Designing a minibinder against a 3-hydroxyacyl-CoA dehydrogenase domain

How does a small protein grip a surface that mixes exposed backbone, hydrophobic side chains and charged groups? Binding strips water from all of them, and each polar group that becomes buried needs a new partner. This is the problem posed by a site on the 3-hydroxyacyl-CoA dehydrogenase NAD binding domain-containing protein of a Marinimicrobia bacterium, where a strand edge lies among loops and helices.

Target sequence: MGMEIKKVAVLGTGVMGSQIAAHLTNAGIKVFAFDMTQEVASEGLENCKKLKPSPYYNFKSSDLITACNYSDHLDRIKECDWVVEVISERLDWKQELYKKIIPYISDDCIVTSNTSGISLQNLSKGLPEDFLNKFFITHFFNPPRYMKLVEIISSDKTNMKLVEIMDYFLTDIL

Starting binder, 77 residues: QITRIRVLPLGSKRARVEFYYSDGTKSEFEASPGDLEARLAPPLEDMDSARRRAILSAIVKRVEDFDNVKAIRLIVR

Co-folded model of the target and the binder:
């Protein structure tokens, strides 16, 4: 796989999701940041700009972020190289979201959850195998800009070539 | 410096832990969950306390849930 990560969908604009989105723009990555409504997504991104210490190297990079919602903008996921799920730690909500996005995930797209407390086995139940081949955990620590740790957790079904692409991105690009 | 930590399950309650260093060297050990924290502490002693606690918590927590896990990799930047 010669894929490069250039566009990312961040699902959830809470404290961690908005900071991950901001930090991705520090590396020049275009971000589609999703929440339940356009207003919630925009508010999360604005609240992120007020955090101390700042998640942004330079606030101008926030121009790379487009606020989106799950009702109107799921088609933007077709453009993405990586989808990172950063919603509430509810197994049922996460699995519902995965089923909703599956039709939009391109063949070369990496999909990850930022979960700290839900097992990969439980997240994976009932999902199609071609999704699970693209699926693993990338757990960022708060704050993502400064806490330069990322945990990658893969399953027996995970295509390990995608893990190596993510490792390179997190180590050398981000 | 440590740049990566890999944790590879060896059956249900054992793991191999690999440390990768910026000079290209590597060290490793095998442990059970009960030994894991003690075996991790010496390689991490020169890190700041917040980073060390995050690494220890992450590894110990994930080892308790090895079902359907092929590998854990912690990138340390």
């Amino acid at each position: 796989m010669g894929m490069e990560i250039k566009k990312v969908a961040v699902l959830g604009t809470g404290v961690m999701g908005s900071q991950i989105a901001a930090h991705l723009t520090n590396a020049g990555i275009k971000v589609f940041a999703f929440d339940m409504t356009q207003e919630v997504a925009s508010e999360g991104l604005e609240n992120c700009k007020k955090l101390k210490p700042s998640p942004y190297y330079n606030f101008k990079s926030s121009d790379l972020i487009t606020a989106c919602n799950y009702s109107d903008h799921l088609d933007r996921i077709k453009e993405c190289d990586w989808v990172v799920e950063v919603i509430s730690e509810r197994l049922d909500w996460k699995q519902e979201l995965y089923k909703k996005i599956i039709p939009y995930i391109s063949d070369d797209c990496i999909v990850t959850s930022n979960t700290s407390g839900i097992s990969l086995q439980n997240l994976s139940k009932g999902l199609p195998e071609d999704f699970l081949n693209k699926f693993f955990i990338t757990h960022f620590f708060n704050p993502p800009r400064y806490m330069k740790l990322v945990e990658i957790i893969s399953s027996d079904k995970t295509n390990m070539k995608l893990v190596e692409i993510m490792d390179y991105f997190l180590t050398d690009i981000l | 410096q440590i740049t990566r930590i890999r944790v590879l399950p060896l059956g249900s309650k054992r793991a191999r832990v690999e440390f990768y260093y910026s000079d290209g060297t590597k060290s490793e050990f095998e442990a059970s969950p009960g030994d894991l924290e003690a075996r991790l502490a010496p390689p991490l002693e020169d890190m700041d306390s917040a980073r060390r606690r995050a690494i220890l918590s992450a590894i110990v927590k994930r080892v308790e849930d090895f079902d359907n896990v092929k590998a854990i990799r912690l990138i340390v930047r």

The structures and effects described here are all predictions from a model, and none has been checked by experiment.

At the start, the binder's fourth strand pairs with the target's backbone along Val150 to Ser154. Its second helix rests against the target's Phe141 and Leu149, and its first strand reaches the target helix bearing Asp167 and Thr171. Every mutation is in the binder, and residues numbered above 77 always belong to the target. Each mutant is made from, and compared with, the best design so far.

1. Q: What does Ile55→Phe, in the second helix, do?

A: Predicted binding is much weaker. Ile55 sits against the target's Leu149, whereas with phenylalanine the binder cannot be placed reliably at all. The ring may be too bulky for this spot, though there are no dependable new contacts to confirm that. Ile55 stays.

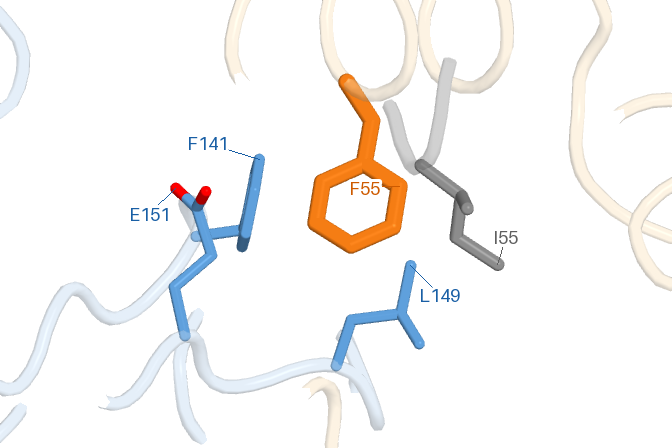
Ile55→Phe, with the old side chain in gray, the new one in orange, and the target's Phe141, Leu149 and Glu151 in blue. Dashes in these pictures mark polar contacts in a single prediction; the description keeps to bonds found in a majority of the models.

2. Q: How does Asp67→Tyr, in the loop before the fourth strand, fare?

A: Predicted affinity falls sharply. Asp67 has no lasting contact with the target, yet the mutant has no well-defined binding position. The contacts do not explain this; perhaps aspartate helps shape the loop. The mutation is dropped.

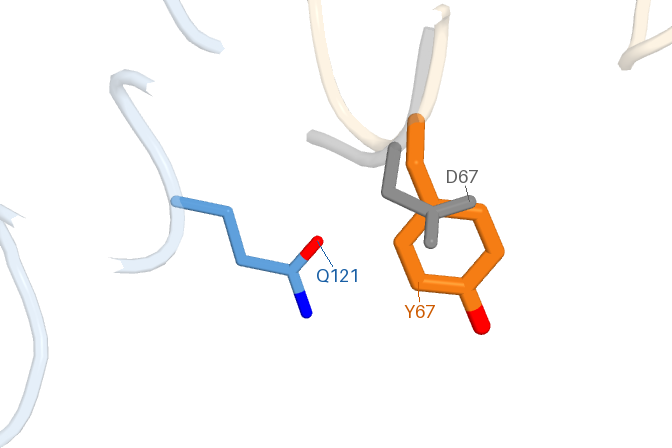
Asp67→Tyr, shown with the target's Gln121.

3. Q: What follows from Ala71→Ser, early in the fourth strand?

A: The mutant is predicted to bind more tightly. Alanine pairs with the target's Ser154 through the backbone. Serine keeps that pairing and adds a side-chain hydrogen bond to the same residue, probably securing this end of the strand with little extra bulk. Ser71 is carried forward.

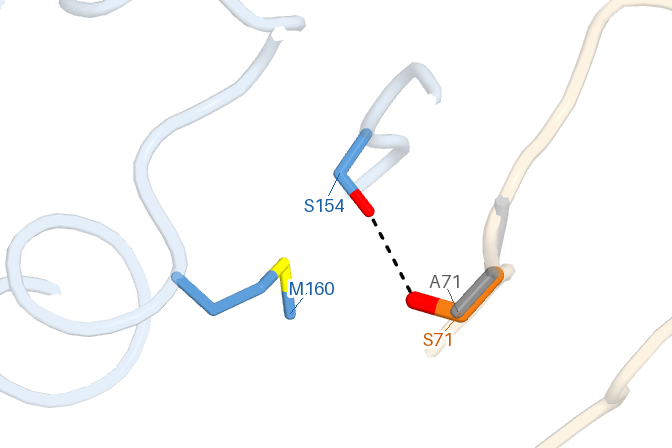
Ala71→Ser, shown with the target's Ser154 and Met160.

4. Q: What happens when Arg51→Glu reverses a charge in the second helix?

A: Predicted binding is weaker. Arginine hydrogen-bonds to the backbone of the target's Met147 and Lys148, while glutamate only grazes Lys148 and Leu149. Along the helix, Ala58 loses its packing against Phe141, and Arg62 against Ser116. A likely reason is that a carboxylate cannot donate hydrogen bonds to backbone carbonyls and is repelled by them. Arg51 remains.

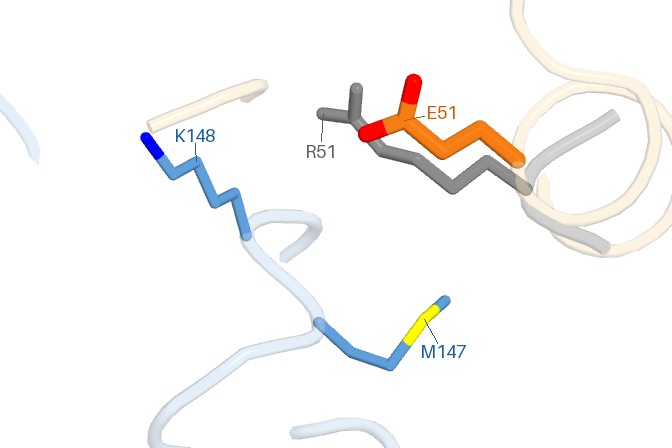
Arg51→Glu, with the target's Met147 and Lys148.

5. Q: What about Arg73→Ile, in the middle of the fourth strand?

A: Predicted affinity rises greatly. Arginine forms salt bridges with the target's Glu164 and Asp167. Isoleucine gives these up but keeps the backbone pairing with Ile152. The binder's Ile72 now lies against Glu151, while Lys61 loses its hydrogen bond to Ser116. These contacts alone do not explain so large a gain. Plausibly, a compact β-branched residue steadies the strand and suits the hydrophobic Ile152 opposite. Ile73 joins Ser71 in the best design so far.

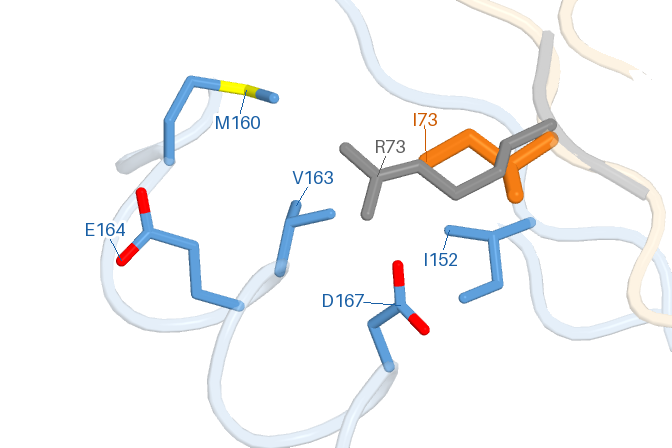
Arg73→Ile, with the target's Ile152, Met160, Val163, Glu164 and Asp167.

6. Q: How does Arg77→Gln, at the binder's C-terminus, turn out?

A: Predicted binding is about the same. Like arginine, glutamine pairs with the backbone of the target's Lys148, rests against that residue and hydrogen-bonds to the backbone of Leu170. The bond to Leu174 goes, as do some contacts of the binder's Arg51 and Val76. A neutral hydrogen-bond donor seems sufficient here, but Arg77 is retained.

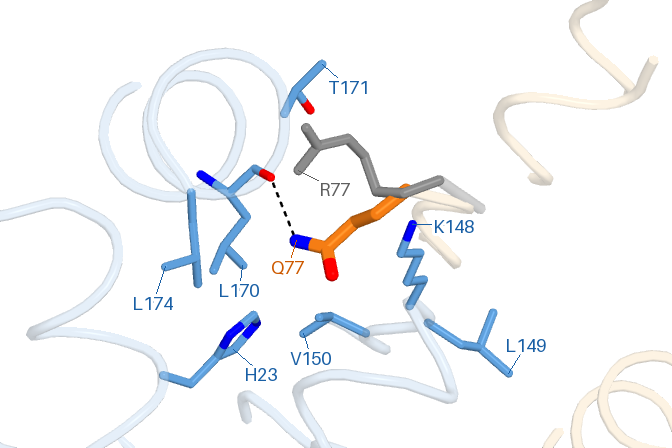
Arg77→Gln, with target residues including Lys148, Leu170, Thr171 and Leu174.

7. Q: What is the effect of Ile75→Asp, in the fourth strand?

A: It is strongly disfavored by the calculation. Isoleucine nestles among the target's Ile152, Asp167 and Leu170, between strand and helix. Aspartate keeps the backbone pairing with Val150 and touches Thr171, but it abandons the original packing and brings a negative charge close to Asp167. The binder's Arg4 also loses its bond to Thr171. Repulsion and lost hydrophobic contact probably both contribute. Ile75 stays.

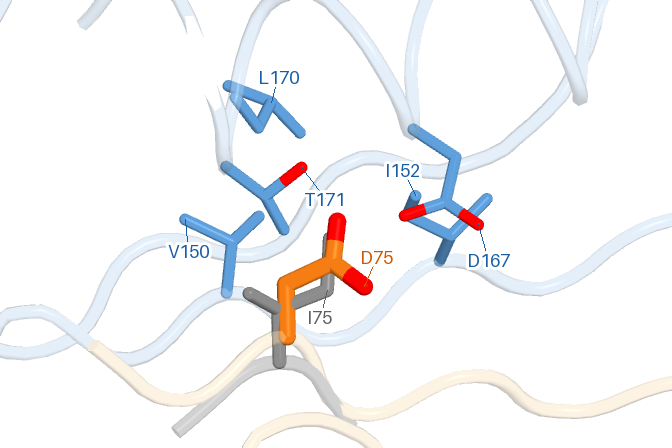
Ile75→Asp, with the target's Val150, Ile152, Asp167, Leu170 and Thr171.

8. Q: What comes of Ala58→Ile, in the second helix?

A: Predicted affinity hardly moves. Either side chain lies against the target's Phe141. Elsewhere the contacts shuffle: for example, the target's Leu149 gains the binder's Leu74 but loses Arg51 and Val76. There appears to be room for more bulk but no reward for it, and Ala58 is kept.

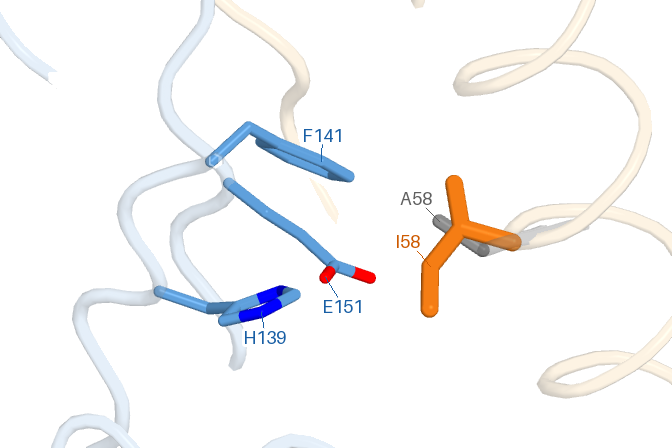
Ala58→Ile, with the target's His139, Phe141 and Glu151.

9. Q: And Arg51→Lys, in the same helix?

A: The calculation has no clear preference. In the best design so far, arginine hydrogen-bonds to the backbone of the target's Met147 and leans on Met147 and Leu149; lysine only brushes this stretch. Since lysine is tolerated and glutamate is disfavored, charge may matter more here than any particular contact. Arg51 is left in place.

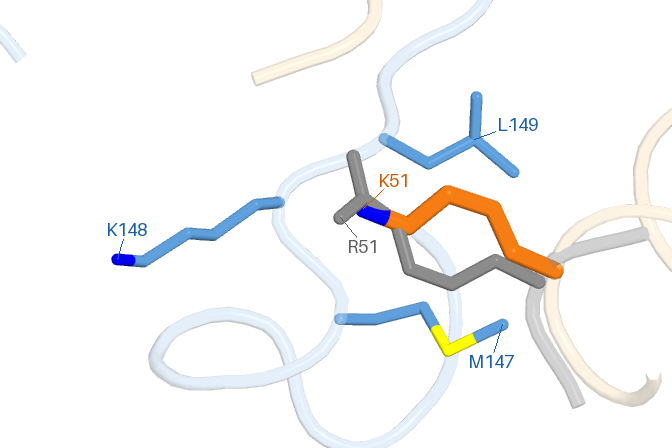
Arg51→Lys, with the target's Met147, Lys148 and Leu149.

10. Q: What does Arg77→Ile do at the end of the chain?

A: It is predicted to weaken binding. Isoleucine preserves the pairing and packing with the target's Lys148, but its side chain cannot hydrogen-bond to the backbone of Leu170 or Leu174. The bond from the binder's Arg4 to Thr171 disappears too. Glutamine keeps the Leu170 bond and is tolerated, which suggests that this position needs a donor with some reach. The mutation is set aside.

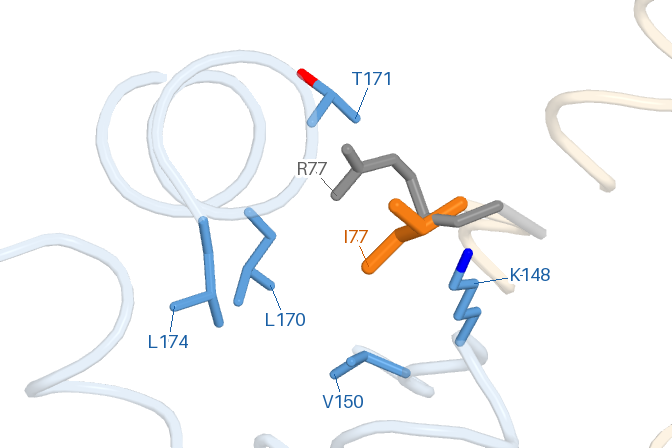
Arg77→Ile, with the target's Lys148, Val150, Leu170, Thr171 and Leu174.

11. Q: How does the design respond to Ala50→Phe, early in the second helix?

A: Predicted binding is essentially unchanged. Both residues make only glancing contact with the target's Met147, so the ring apparently finds little to cover. A new hydrogen bond from the binder's Asp65 to the backbone of Leu120 brings no net gain. Ala50 remains.

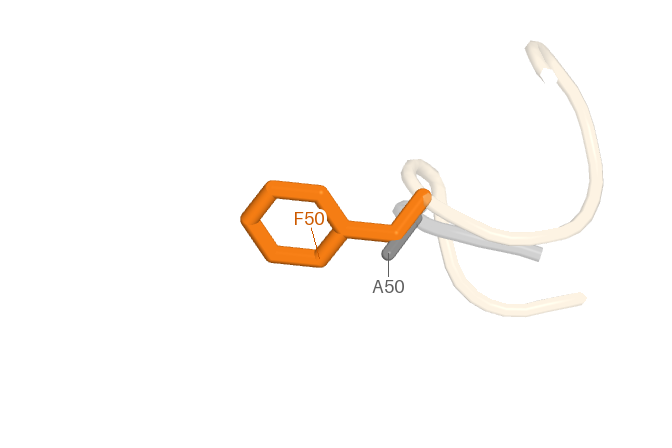
Ala50→Phe, with no target residue near enough to be drawn.

12. Q: Where does Arg4→Thr, in the first strand, lead?

A: This mutant is predicted to bind more weakly. Arginine forms a salt bridge with the target's Asp167 and a hydrogen bond with Thr171. Threonine holds no consistent contact, presumably because it is too short to reach that helix and has no charge to attract the aspartate. Arg4 is retained.

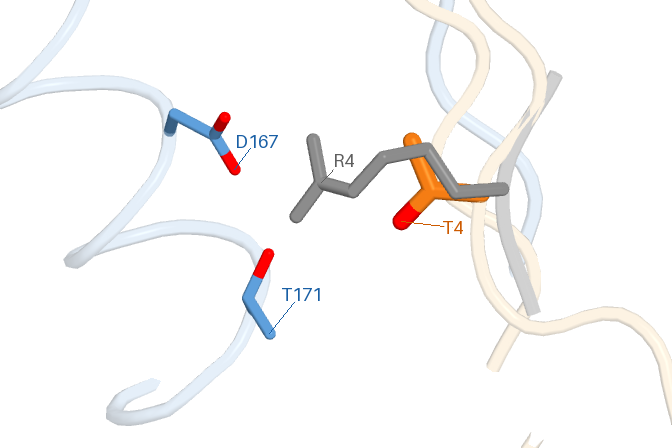
Arg4→Thr, shown with the target's Asp167 and Thr171.

13. Q: What happens with Ile73→Trp, in the fourth strand?

A: Predicted affinity falls steeply. The backbone pairing with the target's Ile152 survives, but the binder's Ile72 leaves Glu151, and hydrogen bonds from Arg62 to Thr115 and from Arg77 to Leu170 are lost. The large ring may shift how the whole binder sits. With both arginine and tryptophan well behind isoleucine, a compact, strand-forming shape seems to count for more than hydrophobicity alone. Ile73 stays.

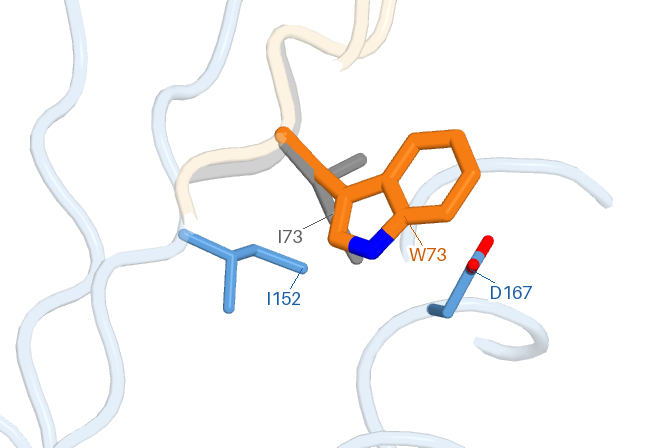
Ile73→Trp, shown with the target's Ile152 and Asp167.

14. Q: What does Ala58→Ser do in the second helix?

A: It leaves predicted affinity about level. Serine still touches the target's Phe141 and adds a hydrogen bond to Glu151, while the binder's Arg51 and Val76 lose contacts around Met147 and Leu149. The gain may be offset by those losses, or by the cost of taking a hydroxyl out of water. The mutation is not adopted.

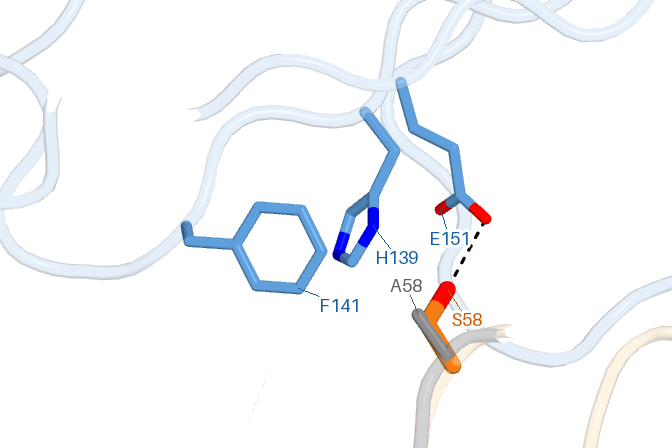
Ala58→Ser, with the target's His139, Phe141 and Glu151.

15. Q: How does Leu74→Phe, in the fourth strand, fare?

A: Predicted binding is stronger. Leucine contacts the target's Phe141 and Glu151, whereas phenylalanine lies against Leu149 and Glu151, which project from the same face of the target strand. The flat ring probably covers that face better, even though the binder's Arg51, Lys70 and Val76 give up some contact. Phe74 is carried forward.

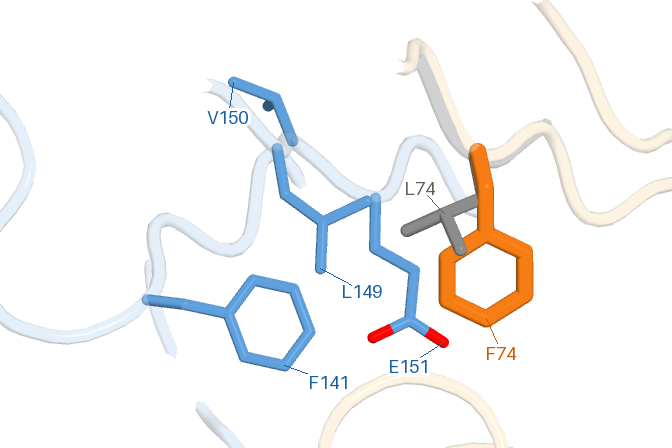
Leu74→Phe, with the target's Phe141, Leu149, Val150 and Glu151.

16. Q: What is the effect of Ser49→Ala, early in the second helix?

A: There is no appreciable change in predicted binding. Neither residue keeps in touch with the target, so removing the hydroxyl presumably costs the interface nothing. Ser49 is kept.

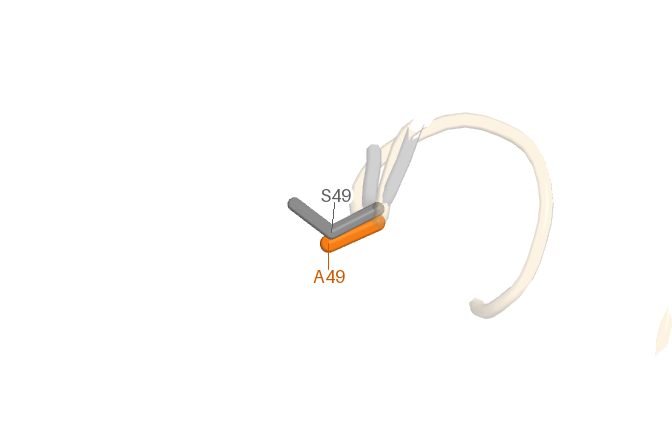
Ser49→Ala, with no target residue close enough to appear.

The best design overall carries Ala71→Ser + Arg73→Ile + Leu74→Phe. It is predicted to bind much more tightly than the starting binder, and its interface is modelled with confidence.

Final sequence: QITRIRVLPLGSKRARVEFYYSDGTKSEFEASPGDLEARLAPPLEDMDSARRRAILSAIVKRVEDFDNVKSIIFIVR

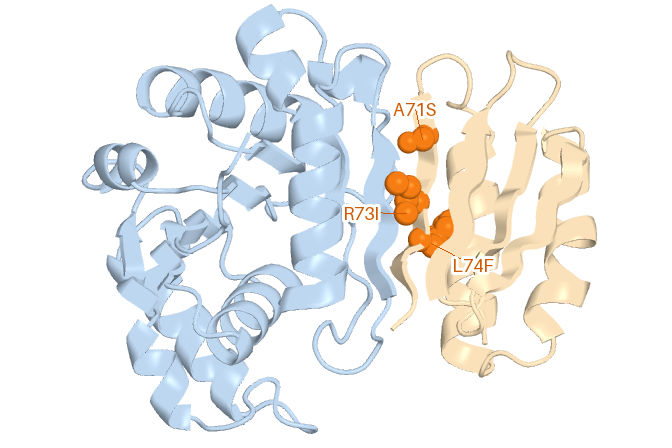
The final complex, with the target in pale blue, the binder in pale orange, and the side chains that differ from the start as orange spheres.

What, then, does this target want? The predictions favor a binder whose residues 70 to 77 pair with the target's backbone from Ser154 to Lys148. Along that stretch they favor a small hydroxyl at 71 for Ser154, a compact β-branched side chain at 73 opposite Ile152, and an aromatic ring at 74 over Leu149 and Glu151. Position 75 suits a hydrophobic residue between Ile152 and Leu170, and 77 a long hydrogen-bond donor. Around the strand, they favor arginine at 4 for Asp167 and Thr171, a positive charge at 51, and isoleucine at 55 against Leu149. Positions 49, 50 and 58 tolerate the mutations tried.

The predictions disfavor acids at 51 and 75, bulky rings at 55 and 73, tyrosine in place of Asp67, a short side chain at 4 and a nonpolar one at 77. Fit appears to matter more than simply adding polar contacts: the largest predicted gain comes with the loss of salt bridges.